Nanobody mutants against a NIPSNAP family protein from Oricola

The target was a NIPSNAP family protein from Oricola, possibly a single domain of the full protein. The site was a mostly helical surface beside a short stretch of strand. Every structure and outcome described here was computed, and none was measured.

Target sequence: MLYEMRVYEHVEGCADKVRQRFIEEVVPRLPGHGIELLGVFTDADSGMLTYLTRYEDEEARDKAWASFGGDEGWKAAKAASEANGPLIAKQHKTVLKPLVPGLPNS

Starting nanobody (VHH, 123 residues): QVQLVESGGGLVQAGGSLRLSCTASGRPFILLVTAWFRQAPGKERDRVSAIYSADGYTWYHDSVKGRFTISRDNAKNTVYLQMNSLKPEDTAVYYCAALVMILGPRPTYGRYWGQGTQVTVSS

Modelled complex:
């Protein structure tokens, strides 16, 4: 099992838009592309969107995100939301190893 | 199965007020986003307002800002739309819509619509 944390540094003034797009356009599409979402958070200080995912392995992760990137509904939602420029300035991706089995289960 | 039931529509004179309710029920779920849409005859369905369940963030269409207020009661799985200073232009069927996380070993997501409630504002 491969675990990954992603953190989105939003463009100034775009924190609410990043969160809204993720909840409305990304979250419901993730299962159909084989992406298991374990949790979604905002950093209490910075407001940066932070989320945890799980995959069988690195190949499964790469295939799942390639599949998501090709989703026509997502591409349309991204283009519409970014008509005035990107919402995300930088992404941070961290591969994680679990230390306590069975947590979290959501 | 999750169901949304709207109530509170009716006939009101211009300048009046109505309060719409949308109650979600069914198998175990968490509401993520609840929105009100409206559709007048011969027009497209427009998003009027929305509320995010986790943090209570609200959104309003410009045509209703300052007149309509969306709110929630998470304990009752109910979202309200308080509509004040109603105008004939607000006449439409109002629909509740929700993005929902269905609870289970592997959560799934669903989008649900209510049947709609008529709001008629007479001049």
């Amino acid at each position: 099992m491969l675990y990954e944390m992603r953190v989105y540094e939003h463009v100034e003034g775009c924190a609410d838009k990043v969160r809204q797009r993720f909840i409305e356009e990304v979250v419901p599409r993730l299962p159909g592309h084989g992406i298991e979402l374990l949790g979604v958070f905002t950093d209490a200080d910075s407001g940066m969107l932070t989320y945890l995912t799980r995959y069988e392995d690195e190949e499964a992760r790469d295939k799942a995100w390639a599949s998501f990137g090709g989703d026509e509904g997502w591409k349309a939602a991204k283009a519409a939301s970014e008509a005035n420029g990107p919402l995300i300035a930088k992404q941070h991706k961290t591969v994680l190893k679990p230390l306590v089995p069975g947590l979290p289960n959501s | 199965q999750v169901q949304l039931v709207e109530s509170g529509g009716g006939l009101v004179q211009a300048g009046g007020s109505l309060r719409l309710s949308c109650t979600a029920s069914g198998r175990p779920f968490i509401l993520l986003v609840t929105a009100w849409f409206r559709q007048a005859p011969g027009k497209e369905r427009d998003r009027v307002s929305a509320i995010y369940s986790a943090d209570g963030y609200t959104w309003y269409h410009d045509s209703v800002k300052g007149r309509f207020t969306i709110s929630r009661d998470n304990a009752k799985n109910t979202v309200y739309l308080q509509m004040n200073s109603l105008k004939p232009e607000d006449t439409a069927v109002y629909y509740c819509a929700a993005l929902v996380m269905i609870l289970g070993p592997r959560p799934t997501y669903g989008r649900y619509w209510g049947q709609g409630t008529q709001v008629t504002v007479s001049s």

Residues were numbered sequentially along each chain, with no antibody numbering scheme. The target's helical surface ran from polar D16, R19 and Q20, through I23 and E24, to nonpolar V27, P28 and P31. The strand contributed E36 and L37.

In the starting nanobody, CDR2 covered the polar end: D55 formed a salt bridge with target R19, with Y52 and Y57 packed nearby. L99 and Y109 of CDR3 covered the nonpolar end. Target E24 lay in between, met by the nanobody's V33, R47, Y52 and R111. Each mutant was made from the best design so far, the incumbent, and compared with it.

Mutant 1. Y109K, in CDR3, was expected to hurt binding badly. The tyrosine had rested on target V27, P28 and P31, and with lysine the nanobody could not be placed reliably. A flexible, charged chain was probably a poor substitute for a broad ring on this nonpolar patch. The starting design remained the incumbent.

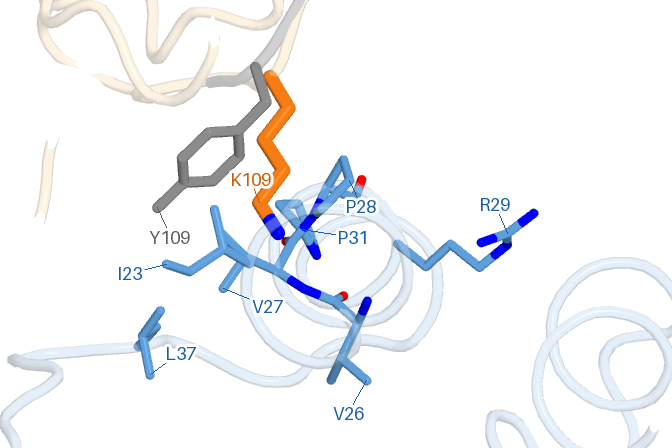
Y109K laid onto the earlier design's pose near target V27, P28 and P31, with the old side chain gray, the new one orange and target residues blue. The close-ups each come from a single predicted structure, whose polar contacts are dashed; the discussion ignores those that don't recur across predictions.

Mutant 2. D55P in CDR2 and Y109E in CDR3 were together expected to hurt severely, and were dropped. No dependable complex emerged. Proline could not keep the salt bridge from D55 to target R19, and glutamate brought a charge to the position facing V27, P28 and P31. Either change could have been responsible.

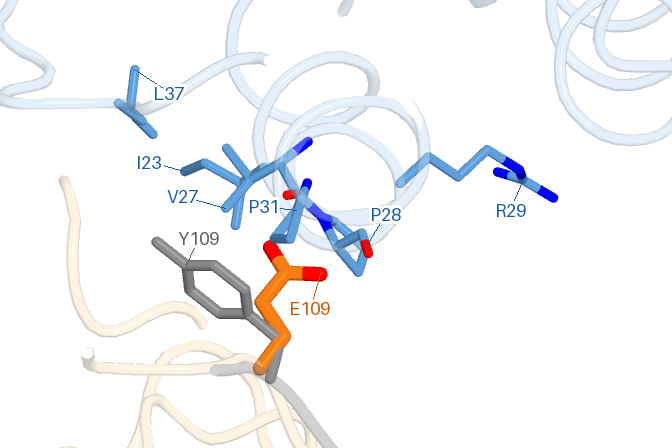
Y109E superimposed on the earlier design's pose, near target V27, P28 and P31.

Mutant 3. Y57W, in CDR2, was expected to help. The tyrosine had packed against target D16, R19 and Q20 and hydrogen-bonded to Q20. Tryptophan kept the packing without that bond, which suggested that a wider ring across these polar side chains was worth more than the hydroxyl. This mutant became the incumbent.

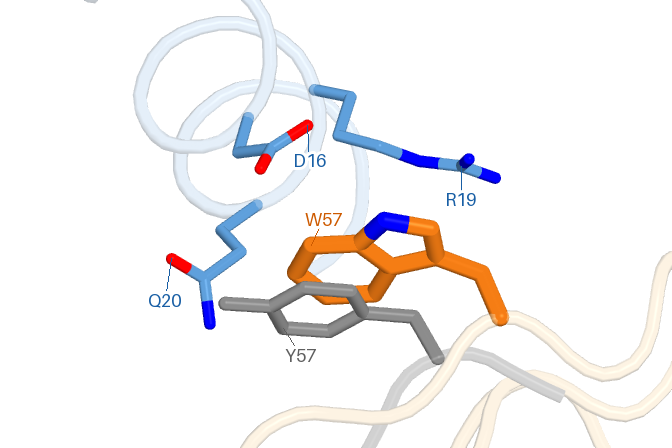
Y57W beside target D16, R19 and Q20.

Mutant 4. With Y52I, in CDR2, the expected harm was large. Y52 had lain against target Q20 and I23 while hydrogen-bonding to E24, and the isoleucine mutant had no well-defined binding position. Isoleucine is hydrophobic but shorter and without a hydroxyl, so nonpolar character alone seemed insufficient. Y52 was kept.

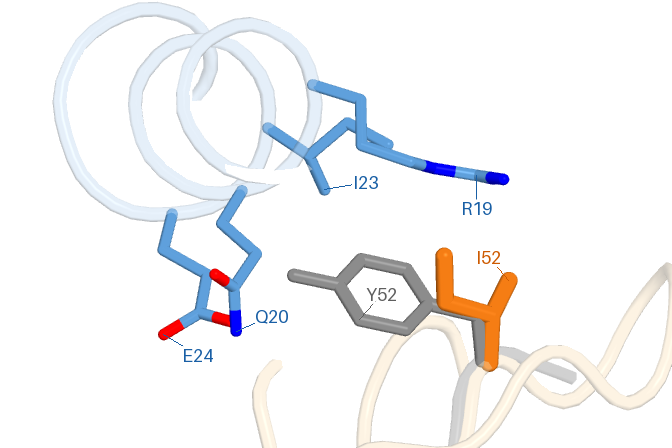
Y52I placed on the earlier design's pose, with target Q20, I23 and E24.

Mutant 5. The CDR3 pair I102F and R111W was expected to help. Position 102 had no lasting contact with the target before or after. R111 had hydrogen-bonded to the backbone of target E24 but sat near the like charge of R29, whereas W111 packed on E24 and carried no charge. Elsewhere, the nanobody's Y52 gained packing on E24 and W57 lost its packing on Q20. Reduced repulsion and added packing offered a plausible explanation, although neither mutation was tested alone. Both entered the incumbent.

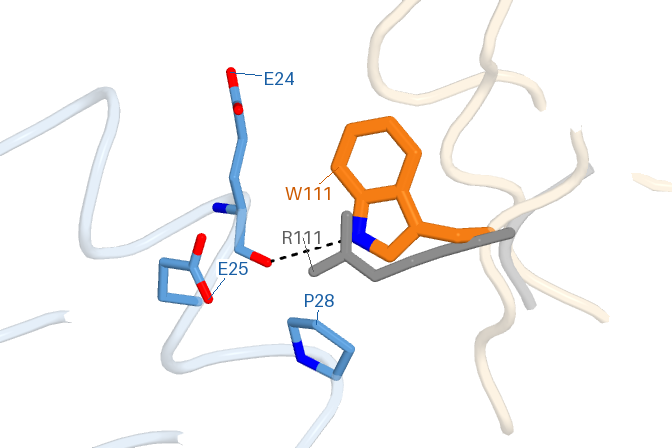
R111W with target E24, E25 and P28.

Mutant 6. Combining Y52D in CDR2 with R106Y in CDR3 was expected to hurt a great deal. The modelled complex became unreliable. Aspartate replaced the ring on target Q20, I23 and E24 and would have brought a negative charge toward E24. At 106, tyrosine could not reproduce the salt bridge that arginine had made while lying against target E36. The two effects could not be separated, and neither mutation was kept.

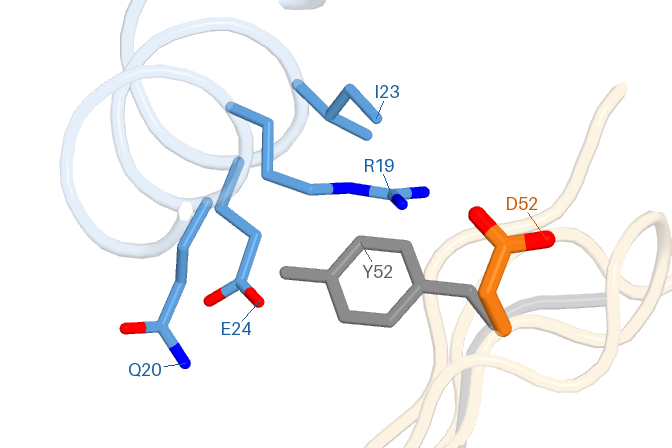
Y52D overlaid on the earlier design's pose, near target Q20, I23 and E24.

Mutant 7. Y109L was expected to hurt sharply and was discarded. The tyrosine's contacts with target V27, P28 and P31 gave way to an uncertain placement of the whole nanobody. Leucine is uncharged, so the lysine's charge could not have been the whole story at this position. The patch appeared to need the reach or flat face of tyrosine, and aromatic rings often stack well on proline.

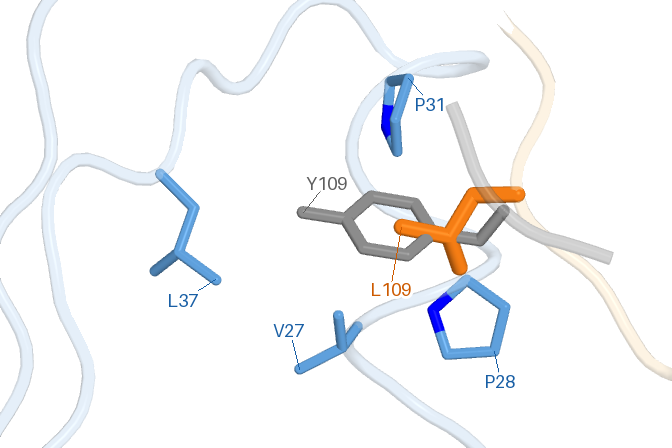
Y109L near target V27, P28, P31 and L37.

Mutant 8. For Y52S in CDR2 with L99W in CDR3, the expectation was again heavy harm. No convincing arrangement of the two chains was found. Serine retained a hydroxyl but probably lacked the length to reach target E24, while tryptophan may have crowded the spot where L99 met target I23 and P28. The pair was dropped without showing which mattered more.

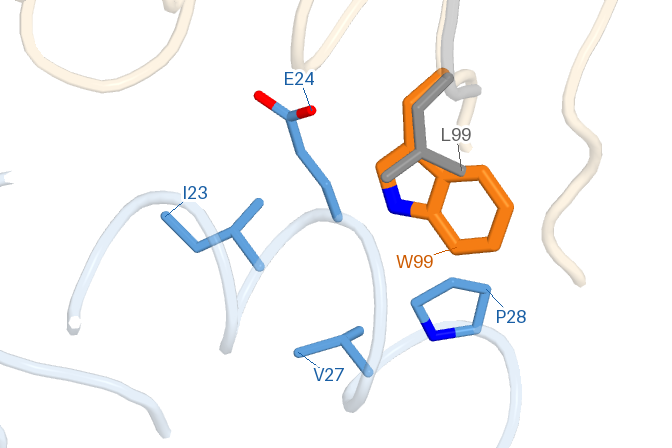
L99W laid onto the earlier design's pose, with target I23, E24, V27 and P28.

Mutant 9. V33K in CDR1, together with the CDR2 reversion W57Y, was expected to hurt greatly. V33 had packed on target E24 and W57 on D16 and R19, but the mutant's position on the target was unresolved. Lysine might in principle pair with E24, yet that residue was already closely surrounded. Because tyrosine at 57 had supported a complex in the starting design, suspicion fell mainly on the lysine, though it was not tested alone. The incumbent stood.

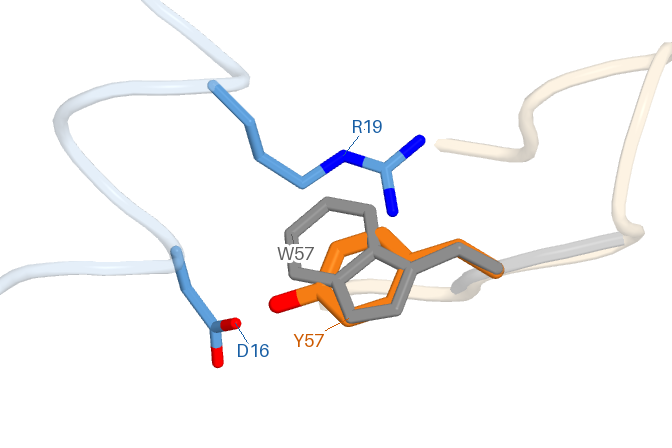
W57Y superimposed on the earlier design's pose, beside target D16 and R19.

Mutant 10. M101R, in CDR3, was expected to make little difference. Neither methionine nor arginine touched the target consistently, so the added charge apparently found nothing to pair with or repel. M101 was retained.

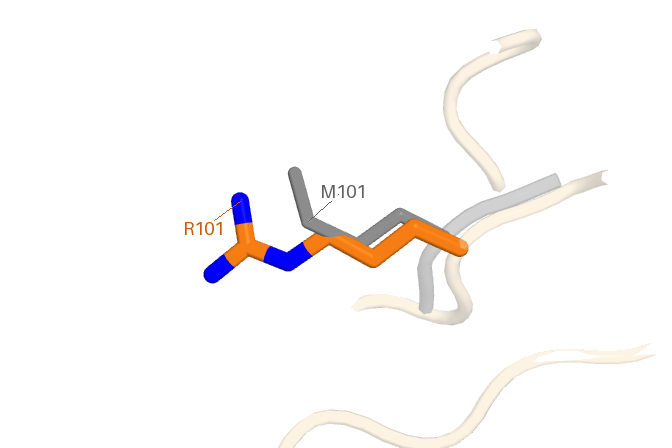
M101R, with no target residue close enough to be drawn.

Mutant 11. Y52N and Y109F together were expected to hurt markedly, and were not carried forward. The prediction gave no trustworthy complex. Asparagine removed the ring that had covered target Q20, I23 and E24, while phenylalanine preserved the ring facing V27, P28 and P31 and lost only a hydroxyl. The change at 52 could have been enough by itself, so tolerance for F109 remained unknown.

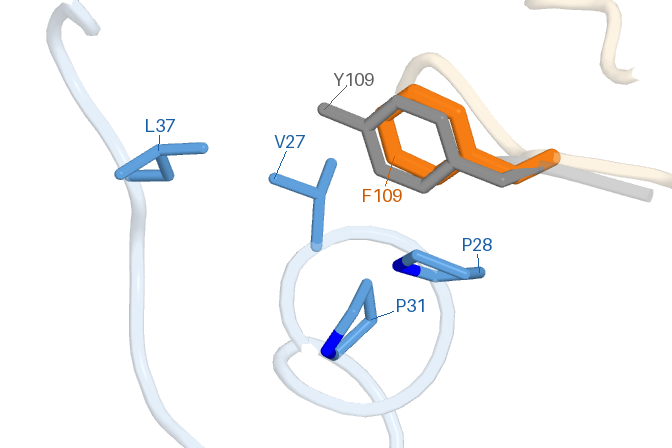
Y109F placed on the earlier design's pose, near target V27, P28 and P31.

Mutant 12. Y109R was expected to hurt by a wide margin. Here the contacts could still be read: arginine packed on target V27 but lost the tyrosine's contacts with P28 and P31. This supported the inference that covering the two prolines was an important part of the ring's role. Y109 stayed.

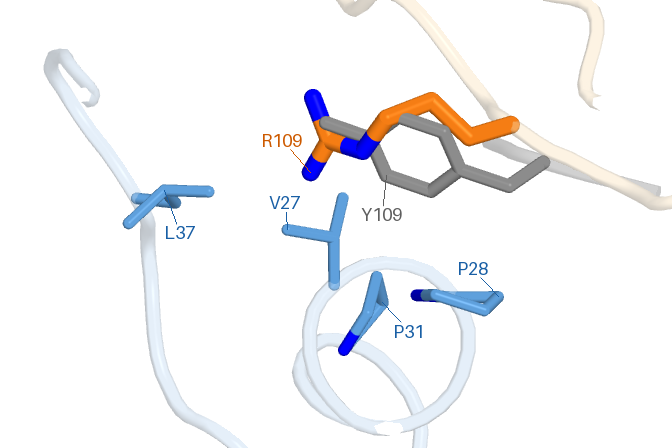
Y109R with target V27, P28, P31 and L37.

Mutant 13. A54Q, in CDR2, was expected to help. Neither alanine nor glutamine made a persistent contact with the target, so direct contacts did not explain the gain. The nearby nanobody residue W57 did recover its packing on target Q20, which may have reflected a small adjustment of the loop. The mutant took over as incumbent.

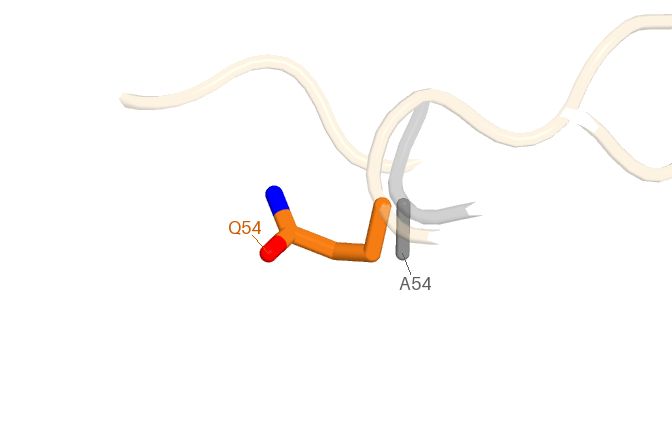
A54Q, with no target residue near enough to appear.

Mutant 14. A large expected loss followed Y52R. In the incumbent, Y52 packed on target R19, Q20, I23 and E24 and hydrogen-bonded to E24. With arginine, no binding mode stood out. Although it could have paired with E24, it lacked the rigid ring and would have brought positive charge toward R19. The mutation was rejected.

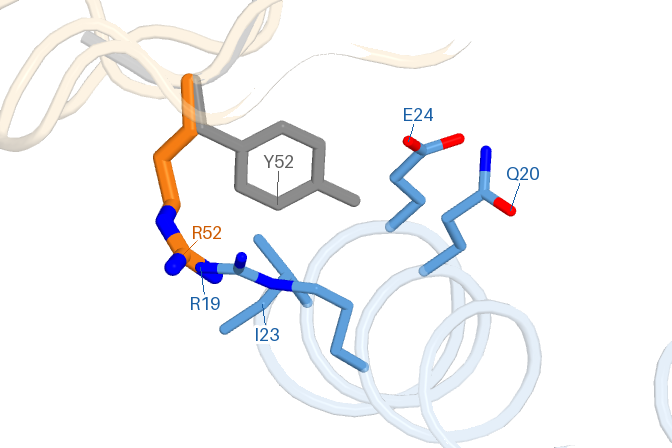
Y52R overlaid on the earlier design's pose, with target R19, Q20, I23 and E24.

Mutant 15. L99R, in CDR3, was expected to hurt severely. Leucine had sat against target I23 and P28, and the arginine mutant could not be positioned with confidence. A long, charged side chain probably fitted this nonpolar spot poorly, even with acidic E24 nearby. L99 was kept.

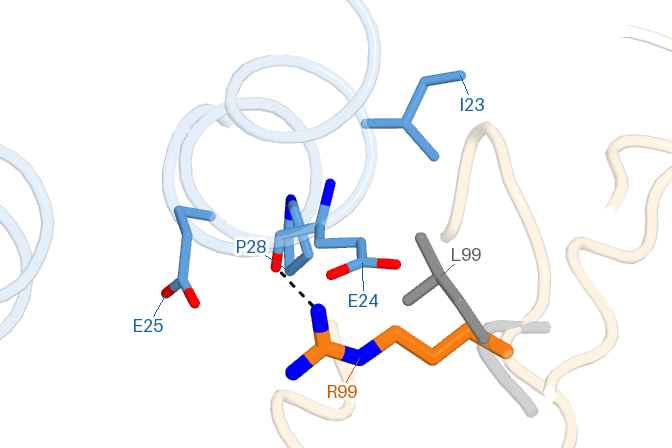
L99R among target I23, E24, E25 and P28.

Mutant 16. L99Y was also expected to do serious harm, and was set aside. Replacing the leucine on target I23 and P28 with an uncharged ring still left the complex poorly defined. Taken with the arginine mutant and the pair containing tryptophan, this suggested that there was little room for anything larger than leucine.

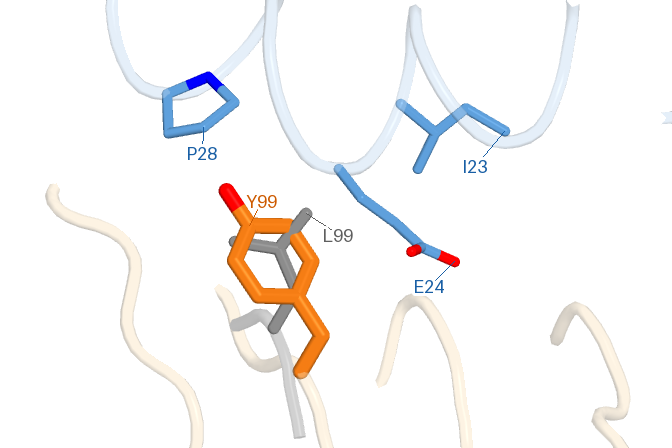
L99Y beside target I23, E24 and P28.

Mutant 17. The expected effect of Y52G was to hurt badly. Glycine removed the side chain that had spanned target R19, Q20, I23 and E24, and no reliable complex remained. Since glycine added neither bulk nor charge, losing the tyrosine appeared sufficient to explain the result, although a looser loop may have contributed. The incumbent was unchanged.

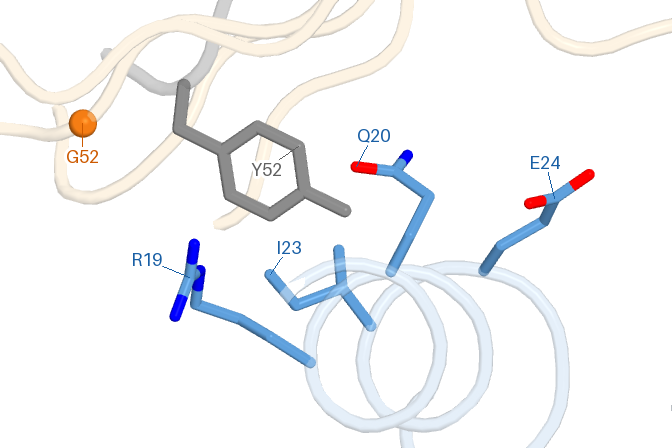
Y52G near target R19, Q20, I23 and E24.

Mutant 18. The reversion W57Y, this time alone, was expected to hurt. Tyrosine still packed on target D16 and R19 and added a hydrogen bond to D16, but lost the tryptophan's packing on Q20. As in mutant 3, the larger ring seemed more valuable than a hydrogen bond. The loss was milder than in mutant 9, which pointed further toward V33K there. W57 was retained.

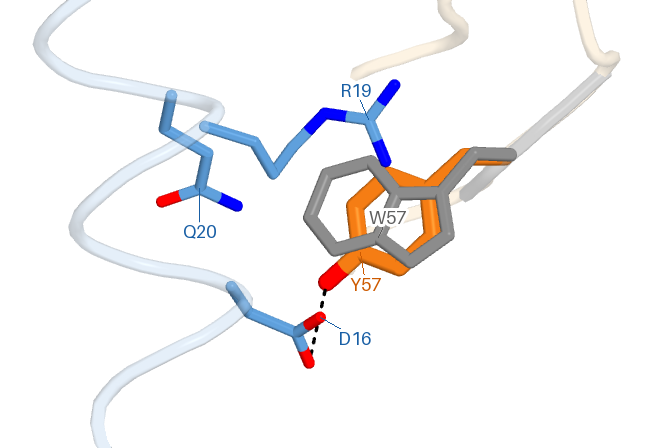
W57Y with target D16, R19 and Q20.

Mutant 19. P107S, in CDR3, was expected neither to help nor to hurt appreciably. Proline and serine each only grazed target P31, and the loop apparently did not depend on the proline's rigidity. The mutation was not adopted.

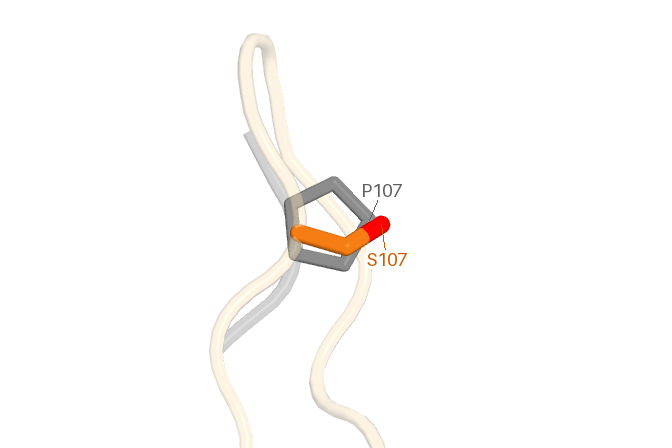
P107S, with no target residue within drawing range.

The best design overall was mutant 13, which carried A54Q, Y57W, I102F and R111W. Its predicted binding was far better than that of the starting nanobody, and its interface was modelled with confidence.

Final sequence: QVQLVESGGGLVQAGGSLRLSCTASGRPFILLVTAWFRQAPGKERDRVSAIYSQDGWTWYHDSVKGRFTISRDNAKNTVYLQMNSLKPEDTAVYYCAALVMFLGPRPTYGWYWGQGTQVTVSS

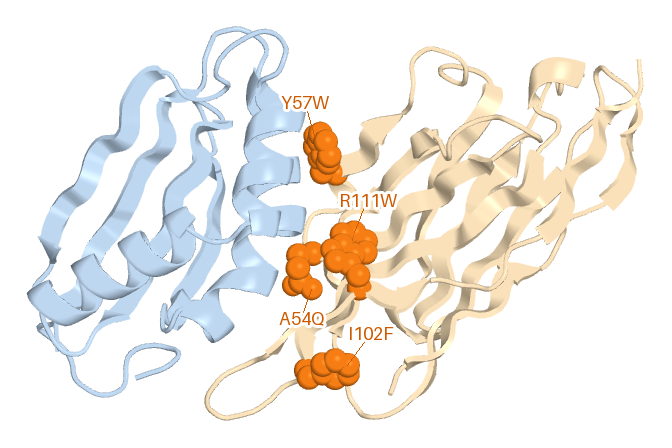
The whole final complex, with the target pale blue, the nanobody pale orange and side chains that differ from the start as orange spheres.

The predictions favored a nanobody that laid aromatic side chains along the target's helical surface. Two tyrosines appeared central: Y52, covering target R19, Q20, I23 and E24 and hydrogen-bonding to E24, and Y109, covering V27, P28 and P31. Between them, position 99 favored a compact nonpolar leucine against target I23 and P28. Position 57 favored tryptophan over tyrosine across target D16, R19 and Q20, with the nanobody's W59 also resting on Q20.

Around target E24, the final model had V33 packing against it, framework R47 forming a salt bridge, and W111 both packing and hydrogen-bonding to its backbone. Salt bridges from D55 to target R19 and from R106 to target E36 flanked the site. The individual value of these contacts was not established. Q54 was favored without direct contact, F102 came only alongside W111, and the changes tried at 101 and 107 mattered little.

The predictions argued against nonaromatic replacements at 52 or 109, larger side chains at 99, and charges facing the target's nonpolar patch. More tentatively, they also disfavored lysine at 33 and a positive charge at 111 near target R29.